# Mutating an antibody Fv against a Methylobacterium oxalidis protein

The target is an integrase DNA-binding domain-containing protein from Methylobacterium oxalidis, possibly just one domain of it.

Target sequence: MAQRPHPFVIDIKPAWHTPGRYTYSVGRIGKPKSYSAQTFATFSEARLAAQAELNELITAWERDSA

Starting Fv, numbered sequentially along each chain: VH: QVQLVQSGAEVKKPGSSVKVSCKASGGTFSELLISWVRQAPGQGLEWMGWIDVFLDATNYAQKFQGRVIITADESSNTAYMELNSLKSEDTAVYYCAKMDFLSSKSDPGGEILVPDIWGQGTMVTVSS VL: DIVLTQTPLSLPVSLGDQASISCRSSQSLLYSNGNTDTHWYLQKPGQSPKLLIYKVSNRYSGVPDRFSGSGSGTDFTLKISRVEAEDLGVYFCSQITGFPRTTFGAGTKLELK

Structure prediction before any mutation:
Amino acid sequence: MAQRPHPFVIDIKPAWHTPGRYTYSVGRIGKPKSYSAQTFATFSEARLAAQAELNELITAWERDSA
Amino acid sequence: QVQLVQSGAEVKKPGSSVKVSCKASGGTFSELLISWVRQAPGQGLEWMGWIDVFLDATNYAQKFQGRVIITADESSNTAYMELNSLKSEDTAVYYCAKMDFLSSKSDPGGEILVPDIWGQGTMVTVSS
Amino acid sequence: DIVLTQTPLSLPVSLGDQASISCRSSQSLLYSNGNTDTHWYLQKPGQSPKLLIYKVSNRYSGVPDRFSGSGSGTDFTLKISRVEAEDLGVYFCSQITGFPRTTFGAGTKLELK
Repeated sequence: MAQRPHPFVIDIKPAWHTPGRYTYSVGRIGKPKSYSAQTFATFSEARLAAQAELNELITAWERDSA
Repeated sequence: QVQLVQSGAEVKKPGSSVKVSCKASGGTFSELLISWVRQAPGQGLEWMGWIDVFLDATNYAQKFQGRVIITADESSNTAYMELNSLKSEDTAVYYCAKMDFLSSKSDPGGEILVPDIWGQGTMVTVSS
Repeated sequence: DIVLTQTPLSLPVSLGDQASISCRSSQSLLYSNGNTDTHWYLQKPGQSPKLLIYKVSNRYSGVPDRFSGSGSGTDFTLKISRVEAEDLGVYFCSQITGFPRTTFGAGTKLELK
């Protein structure tokens, strides 16, 4: 069966003015993206935060699409 | 214990593409961050990029940006690396490796993702 | 880009010898928080690389204590106190930046005289 075809795009990025800090962007395909409210001291922290937000977005989207 | 098994050797002509597979077992595939590294005959190791499986987020080495596509298929627990517009200098063994969080008691604030479990390698030969 | 330069490129030894392999970085790898993210791998003939040492001096799981790593800034060393036959192969140093881009040295071949 097809895997979950959600419309979200998420990327981890270096923070703009602070080398060694990280952020993530999130949005729907074809729509403007927003950035995480905070920056993170490590890639691993940004990754975990991004994974948590994506999971919440997918869960909410699946409920609304059912 | 995660294990990574790669697809078999390939012979390709210049200008074509190759897609190497990397099947994971023994862990939770969606939690993996998988790196791709190549090694030309008699030469060193060259990092190509990585994918975070759950996020479907990628990062590519500048040298390969525009020619490499790294993907993951959660239904088959398989990551893929596709290299386009092949040239003879792309002849190499291609490895996948999982990244893992490692820390030291002498430096507990310094967690880092490092390739620790590697696939067996896939020889790709590009010749006319 | 960071360049890692290994010396020697070939290191002939007899079994039981002490071996020492150098890795130099084109720029300091000492971060302001004191962290240094250099690592060492062994690639035996016909095999994939295997992690030996991470973050300068930490032995990876299952790595014998005859392997040790040291160094700081731009200069790093892997030592083998007593070379065994299973230690033969090519050793690579590597470094990983915080947005995990990986760089490798060219390798040092540890081989019998």

All structures and binding effects here are computed predictions, and none has been measured.

## The CDR3 loops

Q: What does tyrosine in place of VL Phe99 do to predicted affinity?

A: It reduces it. This CDR-L3 phenylalanine packs against the target's Ile12, Pro14, Tyr22 and Phe43, and its backbone hydrogen-bonds to Tyr22. The mutant cannot be placed reliably. Tyrosine adds only a hydroxyl, which may be hard to accommodate in this largely nonpolar patch.

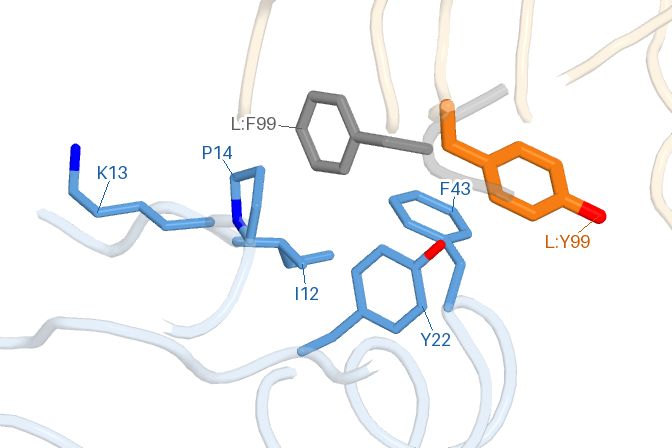
Tyrosine in place of VL Phe99, overlaid on the baseline pose near Ile12, Pro14, Tyr22 and Phe43, with the old side chain gray, the new one orange and the target blue. In every panel, a dashed line is a polar contact in that particular model; a bond that most other predictions lack is treated as absent in the text.

Q: Is the mutant with aspartate in place of VH Phe101 predicted to bind less well than the baseline?

A: No, it is predicted to bind better, and becomes the baseline. The CDR-H3 phenylalanine rests on the target's Ser44, which aspartate only grazes. VH Glu111 gains a hydrogen bond to the Ser44 backbone, while VH Leu33 loses its packing on the target's Phe43 and Arg47. Removing the ring may let Glu111 settle against a polar spot.

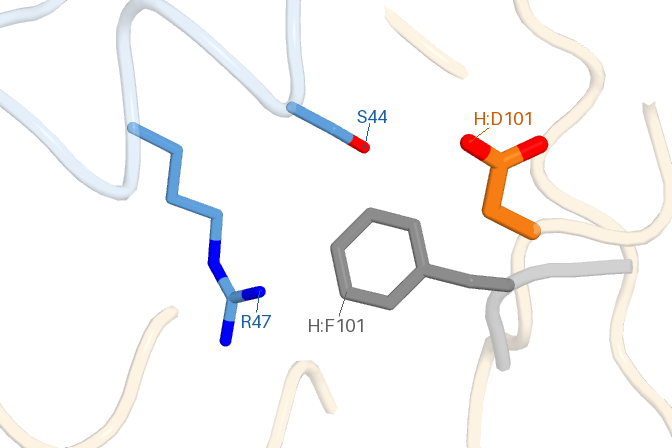
Aspartate in place of VH Phe101, with the target's Ser44 and Arg47.

Q: Do tyrosine in place of VH Glu111 and valine in place of VL Pro100 weaken or strengthen the modelled grip?

A: They weaken it greatly. Glu111 packs on the target's Thr42 and Ser44 and hydrogen-bonds to Ser44 and the backbone of Phe43 and Ser44. Pro100 lies against Phe43. No dependable pose emerges for the mutant. Losing either the carboxylate or proline's rigidity could be responsible.

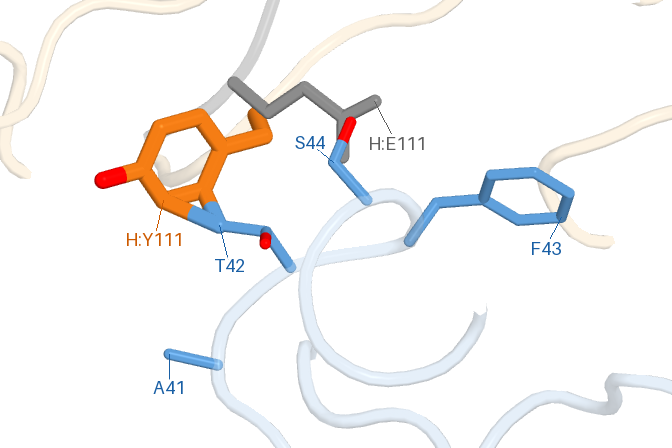
Tyrosine in place of VH Glu111, with the target's Thr42, Phe43 and Ser44.

Q: Going by predicted binding, would I welcome or regret methionine in place of VL Phe99?

A: You would probably regret it here, as predicted binding gets worse. Phenylalanine touches the target's Ile12, Lys13, Pro14, Tyr22 and Phe43, but methionine keeps only Phe43. VH Asp101 gains a hydrogen bond to the target's Ser44, while VH Glu111 loses a hydrogen bond and packing there, and VH Asp52 loses its bond to the target's Gln51. In this baseline, the flexible chain apparently fails to fill the ring's space.

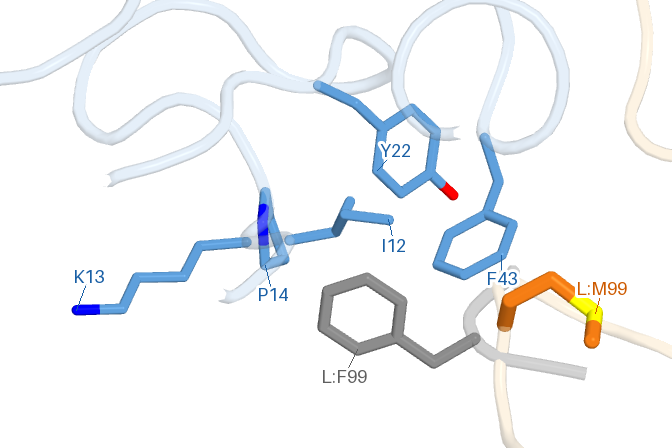
Methionine in place of VL Phe99, with the target's Ile12, Lys13, Pro14, Tyr22 and Phe43.

## CDR-H2 and the target's helical face

Q: Do tyrosine in place of VH Phe54 and glycine in place of VH Asp101 leave predicted binding unchanged?

A: Yes, roughly, and the baseline stays. Phe54 packs on the target's Gln51, Leu54, Asn55 and Ile58. Tyrosine keeps the first two, hydrogen-bonds to Asn55 and loses Ile58. Glycine makes no lasting contact, and VH Glu111 lets go of the target's Ser44. Gains and losses may cancel.

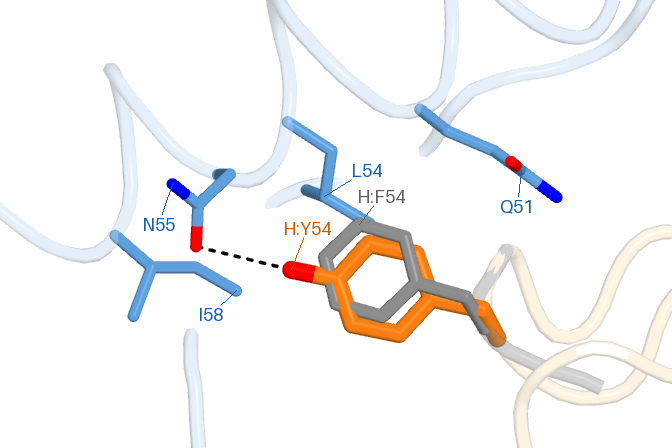
Tyrosine in place of VH Phe54, with the target's Gln51, Leu54, Asn55 and Ile58.

Q: How would tyrosine in place of VH Leu55, with leucine in place of VH Asp101, change the predicted interaction?

A: It would weaken it sharply. Leu55 nestles between the target's strand residues Ile10 and Ile12 and helical residues Ala50, Gln51 and Leu54, whereas Asp101 only brushes Ser44. The mutant has no trustworthy pose. Crowding at position 55 is plausible, but this pair cannot establish it.

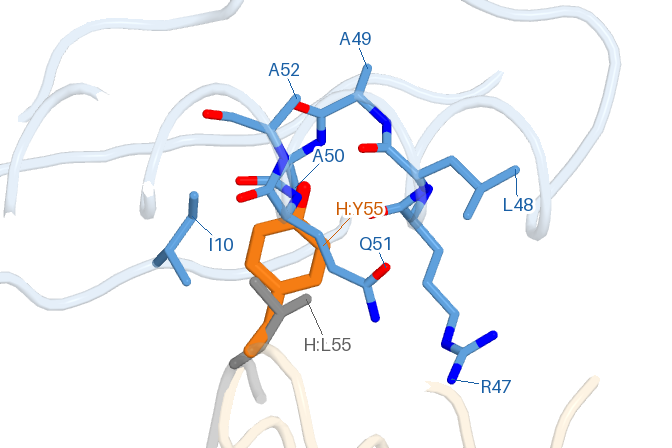
Tyrosine in place of VH Leu55, overlaid on the baseline pose near the target's Ile10, Arg47, Ala50 and Gln51.

Q: What do tyrosine in place of VH Leu55 and aspartate in place of VH Glu111 do to predicted affinity?

A: They reduce it greatly, and the pose becomes uncertain. Aspartate keeps the charge but is one carbon shorter, so it might not reach the target's Phe43 and Ser44 backbone. The accompanying tyrosine obscures any such effect.

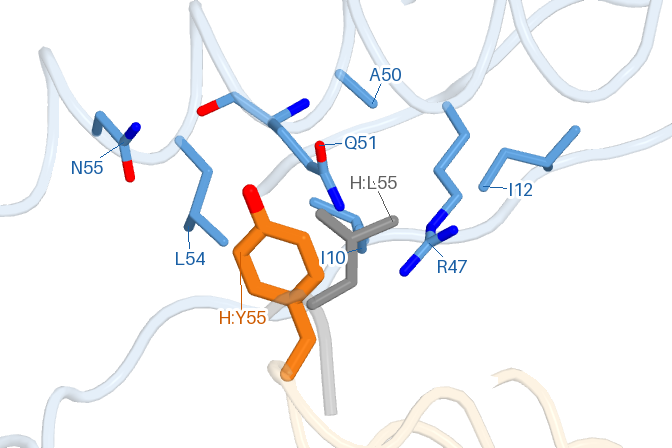
Tyrosine in place of VH Leu55, with the target's Ile10, Ile12, Ala50, Gln51 and Leu54.

Q: Is the mutant with tyrosine in place of VH Leu55 and histidine in place of VL Phe99 predicted to bind less well than the baseline?

A: Yes, much less well. Both original side chains touch the target's Ile12, within two largely nonpolar patches. Each mutation brings in a more polar ring, which could be costly to bury. With no reliable pose, their shares are unknown.

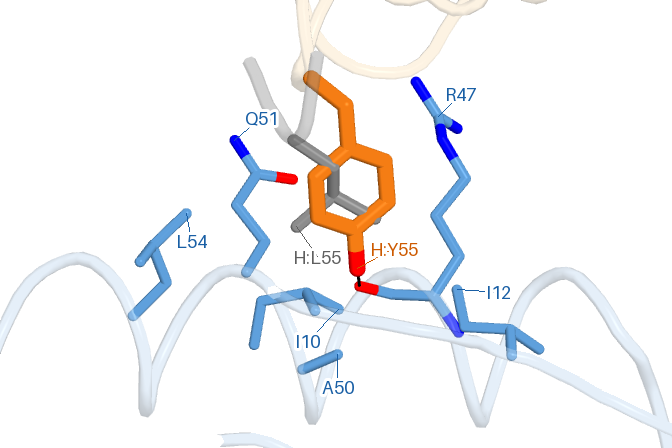
Tyrosine in place of VH Leu55, with the target's Ile10, Ile12, Arg47 and Leu54.

## Around the target's Phe43, Arg47 and Ile10

Q: Does phenylalanine in place of VH Leu33 weaken or strengthen the modelled grip?

A: It weakens it severely, leaving no convincing pose. This CDR-H1 leucine only skims the target's Phe43 and Arg47, so lost contacts explain little. The ring may crowd the interface or disturb neighboring binder loops.

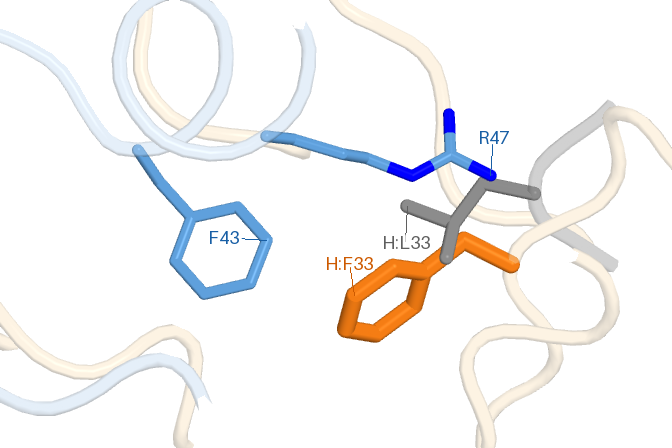
Phenylalanine in place of VH Leu33, with the target's Phe43 and Arg47.

Q: Going by predicted binding, would I welcome or regret tyrosine in place of VH Leu55 alone?

A: You would probably regret it, since predicted binding gets far worse and the pose is unresolved. Leucine's recess between the target's Ile10, Ile12 and Ala50 seems too tight or too nonpolar for tyrosine. Because this mutation suffices for a large loss, the earlier pairs containing it say little about its partners.

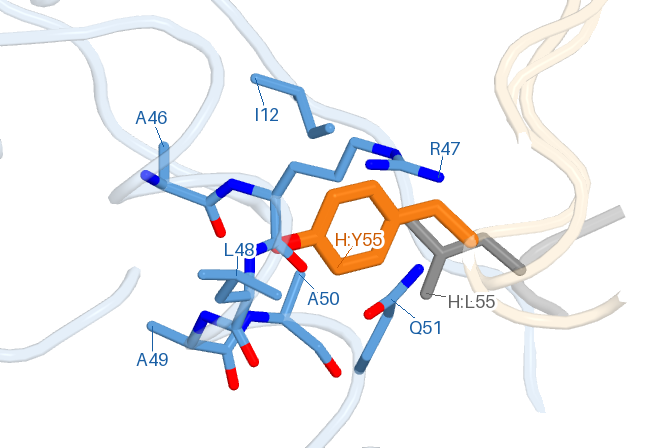
Tyrosine in place of VH Leu55, overlaid on the baseline pose near the target's Ile12, Arg47, Ala50 and Gln51.

Q: Do lysine in place of VH Ala57 and isoleucine in place of VL Pro100 leave predicted binding unchanged?

A: No, it drops steeply. Ala57, in CDR-H2, lightly touches the target's Ile10 and Asp11, and Pro100 packs on its Phe43. Lysine could in principle pair with Asp11, but no credible pose supports that. Both mutants that replace Pro100 fare badly, although neither isolates it.

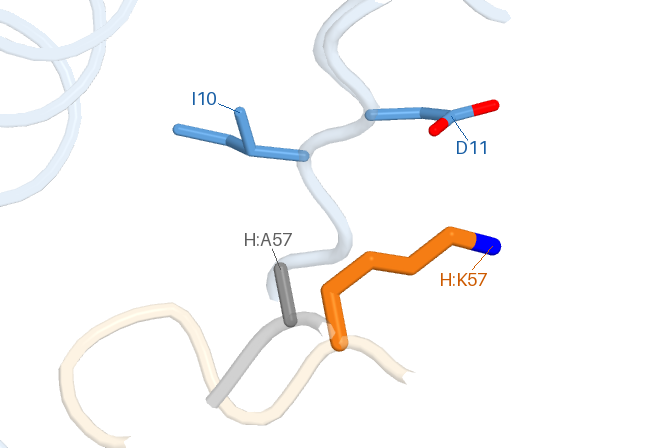
Lysine in place of VH Ala57, with the target's Ile10 and Asp11.

Q: How would tyrosine in place of both VH Leu55 and VH Leu113 change the predicted interaction?

A: It would weaken it greatly, with no settled pose. Leu113, in CDR-H3, packs on the target's Phe43. Tyr55 could account for the loss alone, so the effect of Tyr113 is unknown.

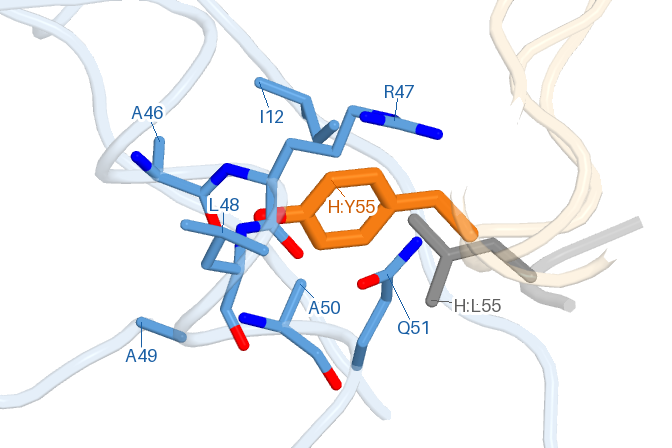
Tyrosine in place of VH Leu55, overlaid on the baseline pose near the target's Ile12, Ala46, Arg47 and Ala50.

## The target's strands and neighboring Phe43

Q: What do tyrosine in place of VH Leu55 and proline in place of VH Ala57 do to predicted affinity?

A: They reduce it sharply, and the mutant cannot be positioned with confidence. Proline restricts the backbone and might reshape the loop beside the target's Ile10 and Asp11, but it evidently does not make up for the tyrosine.

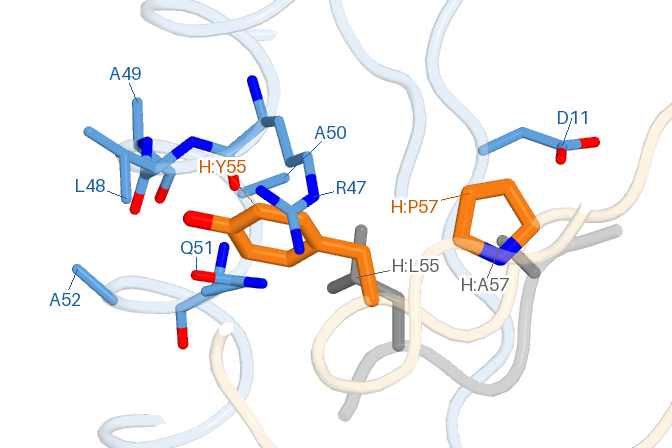
Tyrosine in place of VH Leu55 and proline in place of VH Ala57, overlaid on the baseline pose near the target's Asp11, Arg47 and Gln51.

Q: Is the mutant with leucine in place of VH Ala57 and tyrosine in place of VH Pro108 predicted to bind less well than the baseline?

A: No, it is predicted to bind better, and both mutations join the baseline. Where alanine barely reaches the target, leucine packs on its Asp11 and Ile12. VH Leu55 gives up Ile12, and VH Leu33 regains the target's Arg47. Neither residue at CDR-H3 position 108 makes a steady contact. Leucine's longer reach is a plausible cause, though Tyr108 could act indirectly.

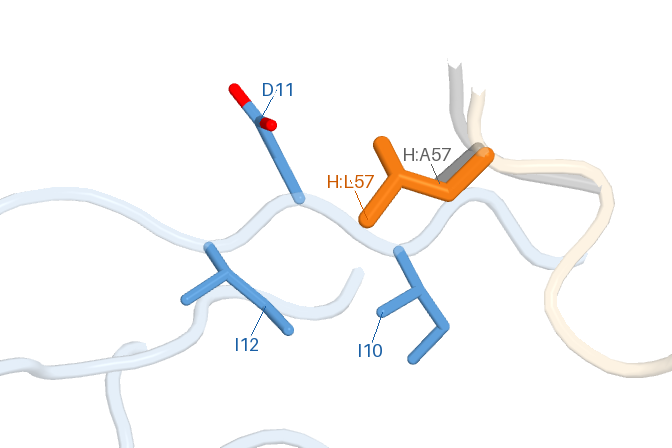
Leucine in place of VH Ala57, with the target's Ile10, Asp11 and Ile12.

Q: Do aspartate in place of VH Leu55 and phenylalanine in place of VH Leu113 weaken or strengthen the modelled grip?

A: They weaken it greatly, and no reliable pose remains. Leu55 here packs on the target's Ile10, Ala50, Gln51 and Leu54, where burying a charge is probably costly. A ring at 113 might also crowd the target's Phe43, but the two effects cannot be separated.

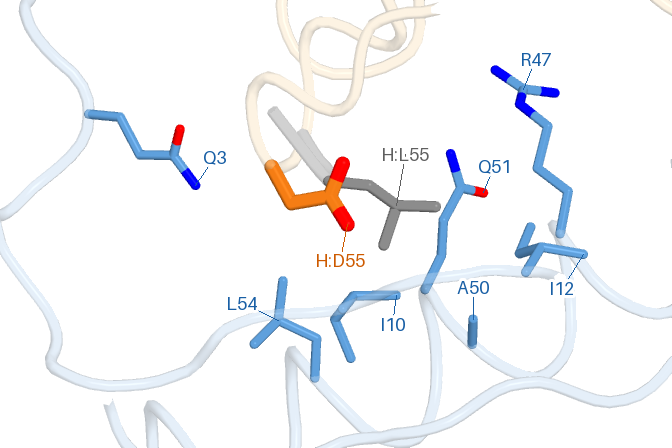
Aspartate in place of VH Leu55, overlaid on the baseline pose near the target's Ile10, Ala50, Gln51 and Leu54.

Q: Going by predicted binding, would I welcome or regret isoleucine in place of VH Leu113 with methionine in place of VL Phe99?

A: You would welcome them: predicted binding improves, and both are kept. Isoleucine retains the target's Phe43 and adds Ser44. In this baseline Phe99 packs only on the target's Ile12 and Tyr22, while methionine also reaches Lys13, Pro14 and Phe43. VH Leu33 loses the target's Arg47. Methionine alone lowered predicted binding earlier, so its fit seems to depend on its surroundings, and neither mutation can take sole credit.

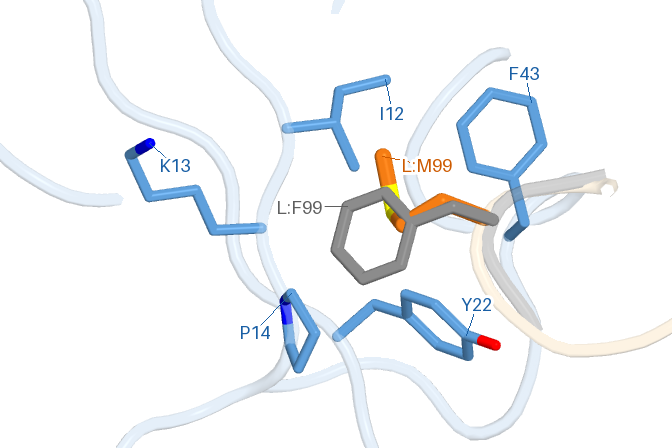
Methionine in place of VL Phe99, with the target's Ile12, Lys13, Pro14, Tyr22 and Phe43.

## What the target asks of a binder

This last mutant is the best overall, predicted to bind far better than the start and with a confidently modelled interface. It carries VH Leu57, Asp101, Tyr108 and Ile113, and VL Met99.

Final sequence: VH: QVQLVQSGAEVKKPGSSVKVSCKASGGTFSELLISWVRQAPGQGLEWMGWIDVFLDLTNYAQKFQGRVIITADESSNTAYMELNSLKSEDTAVYYCAKMDDLSSKSDYGGEIIVPDIWGQGTMVTVSS VL: DIVLTQTPLSLPVSLGDQASISCRSSQSLLYSNGNTDTHWYLQKPGQSPKLLIYKVSNRYSGVPDRFSGSGSGTDFTLKISRVEAEDLGVYFCSQITGMPRTTFGAGTKLELK

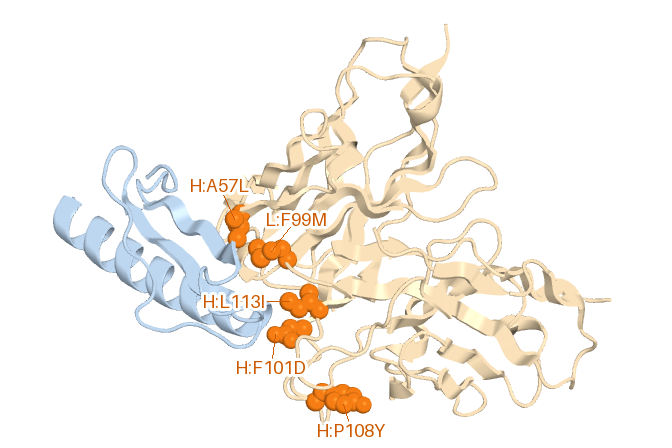
The final complex, with the target pale blue, the binder pale orange and side chains that differ from the start as orange spheres.

The predictions favor nonpolar cover for the target's Phe43, supplied by VH Trp50, VH Ile113, VL Met99 and VL Pro100. Position 99 also covers the target's Ile12 to Pro14 and Tyr22, with phenylalanine or methionine preferred according to context. Along the target's helix and adjoining strand, they favor an aromatic ring at VH 54, leucine at VH 55 and probably leucine at VH 57.

Polar contacts complete the modelled interface. VH Asp52 forms a salt bridge with the target's Arg47 and a hydrogen bond to its Gln51, and VH Glu111 bonds to the backbone of its Phe43. The backbones of VH Glu31 and VL Gly98 bond to the target's Arg47 and Tyr22, respectively. At VH 101, aspartate is favored over phenylalanine despite making little contact.

The predictions argue most clearly against tyrosine at VH 55 or VL 99 and phenylalanine at VH 33. They also discourage a charge at VH 55 and replacing VH Glu111 or VL Pro100, though that evidence comes only from paired mutations.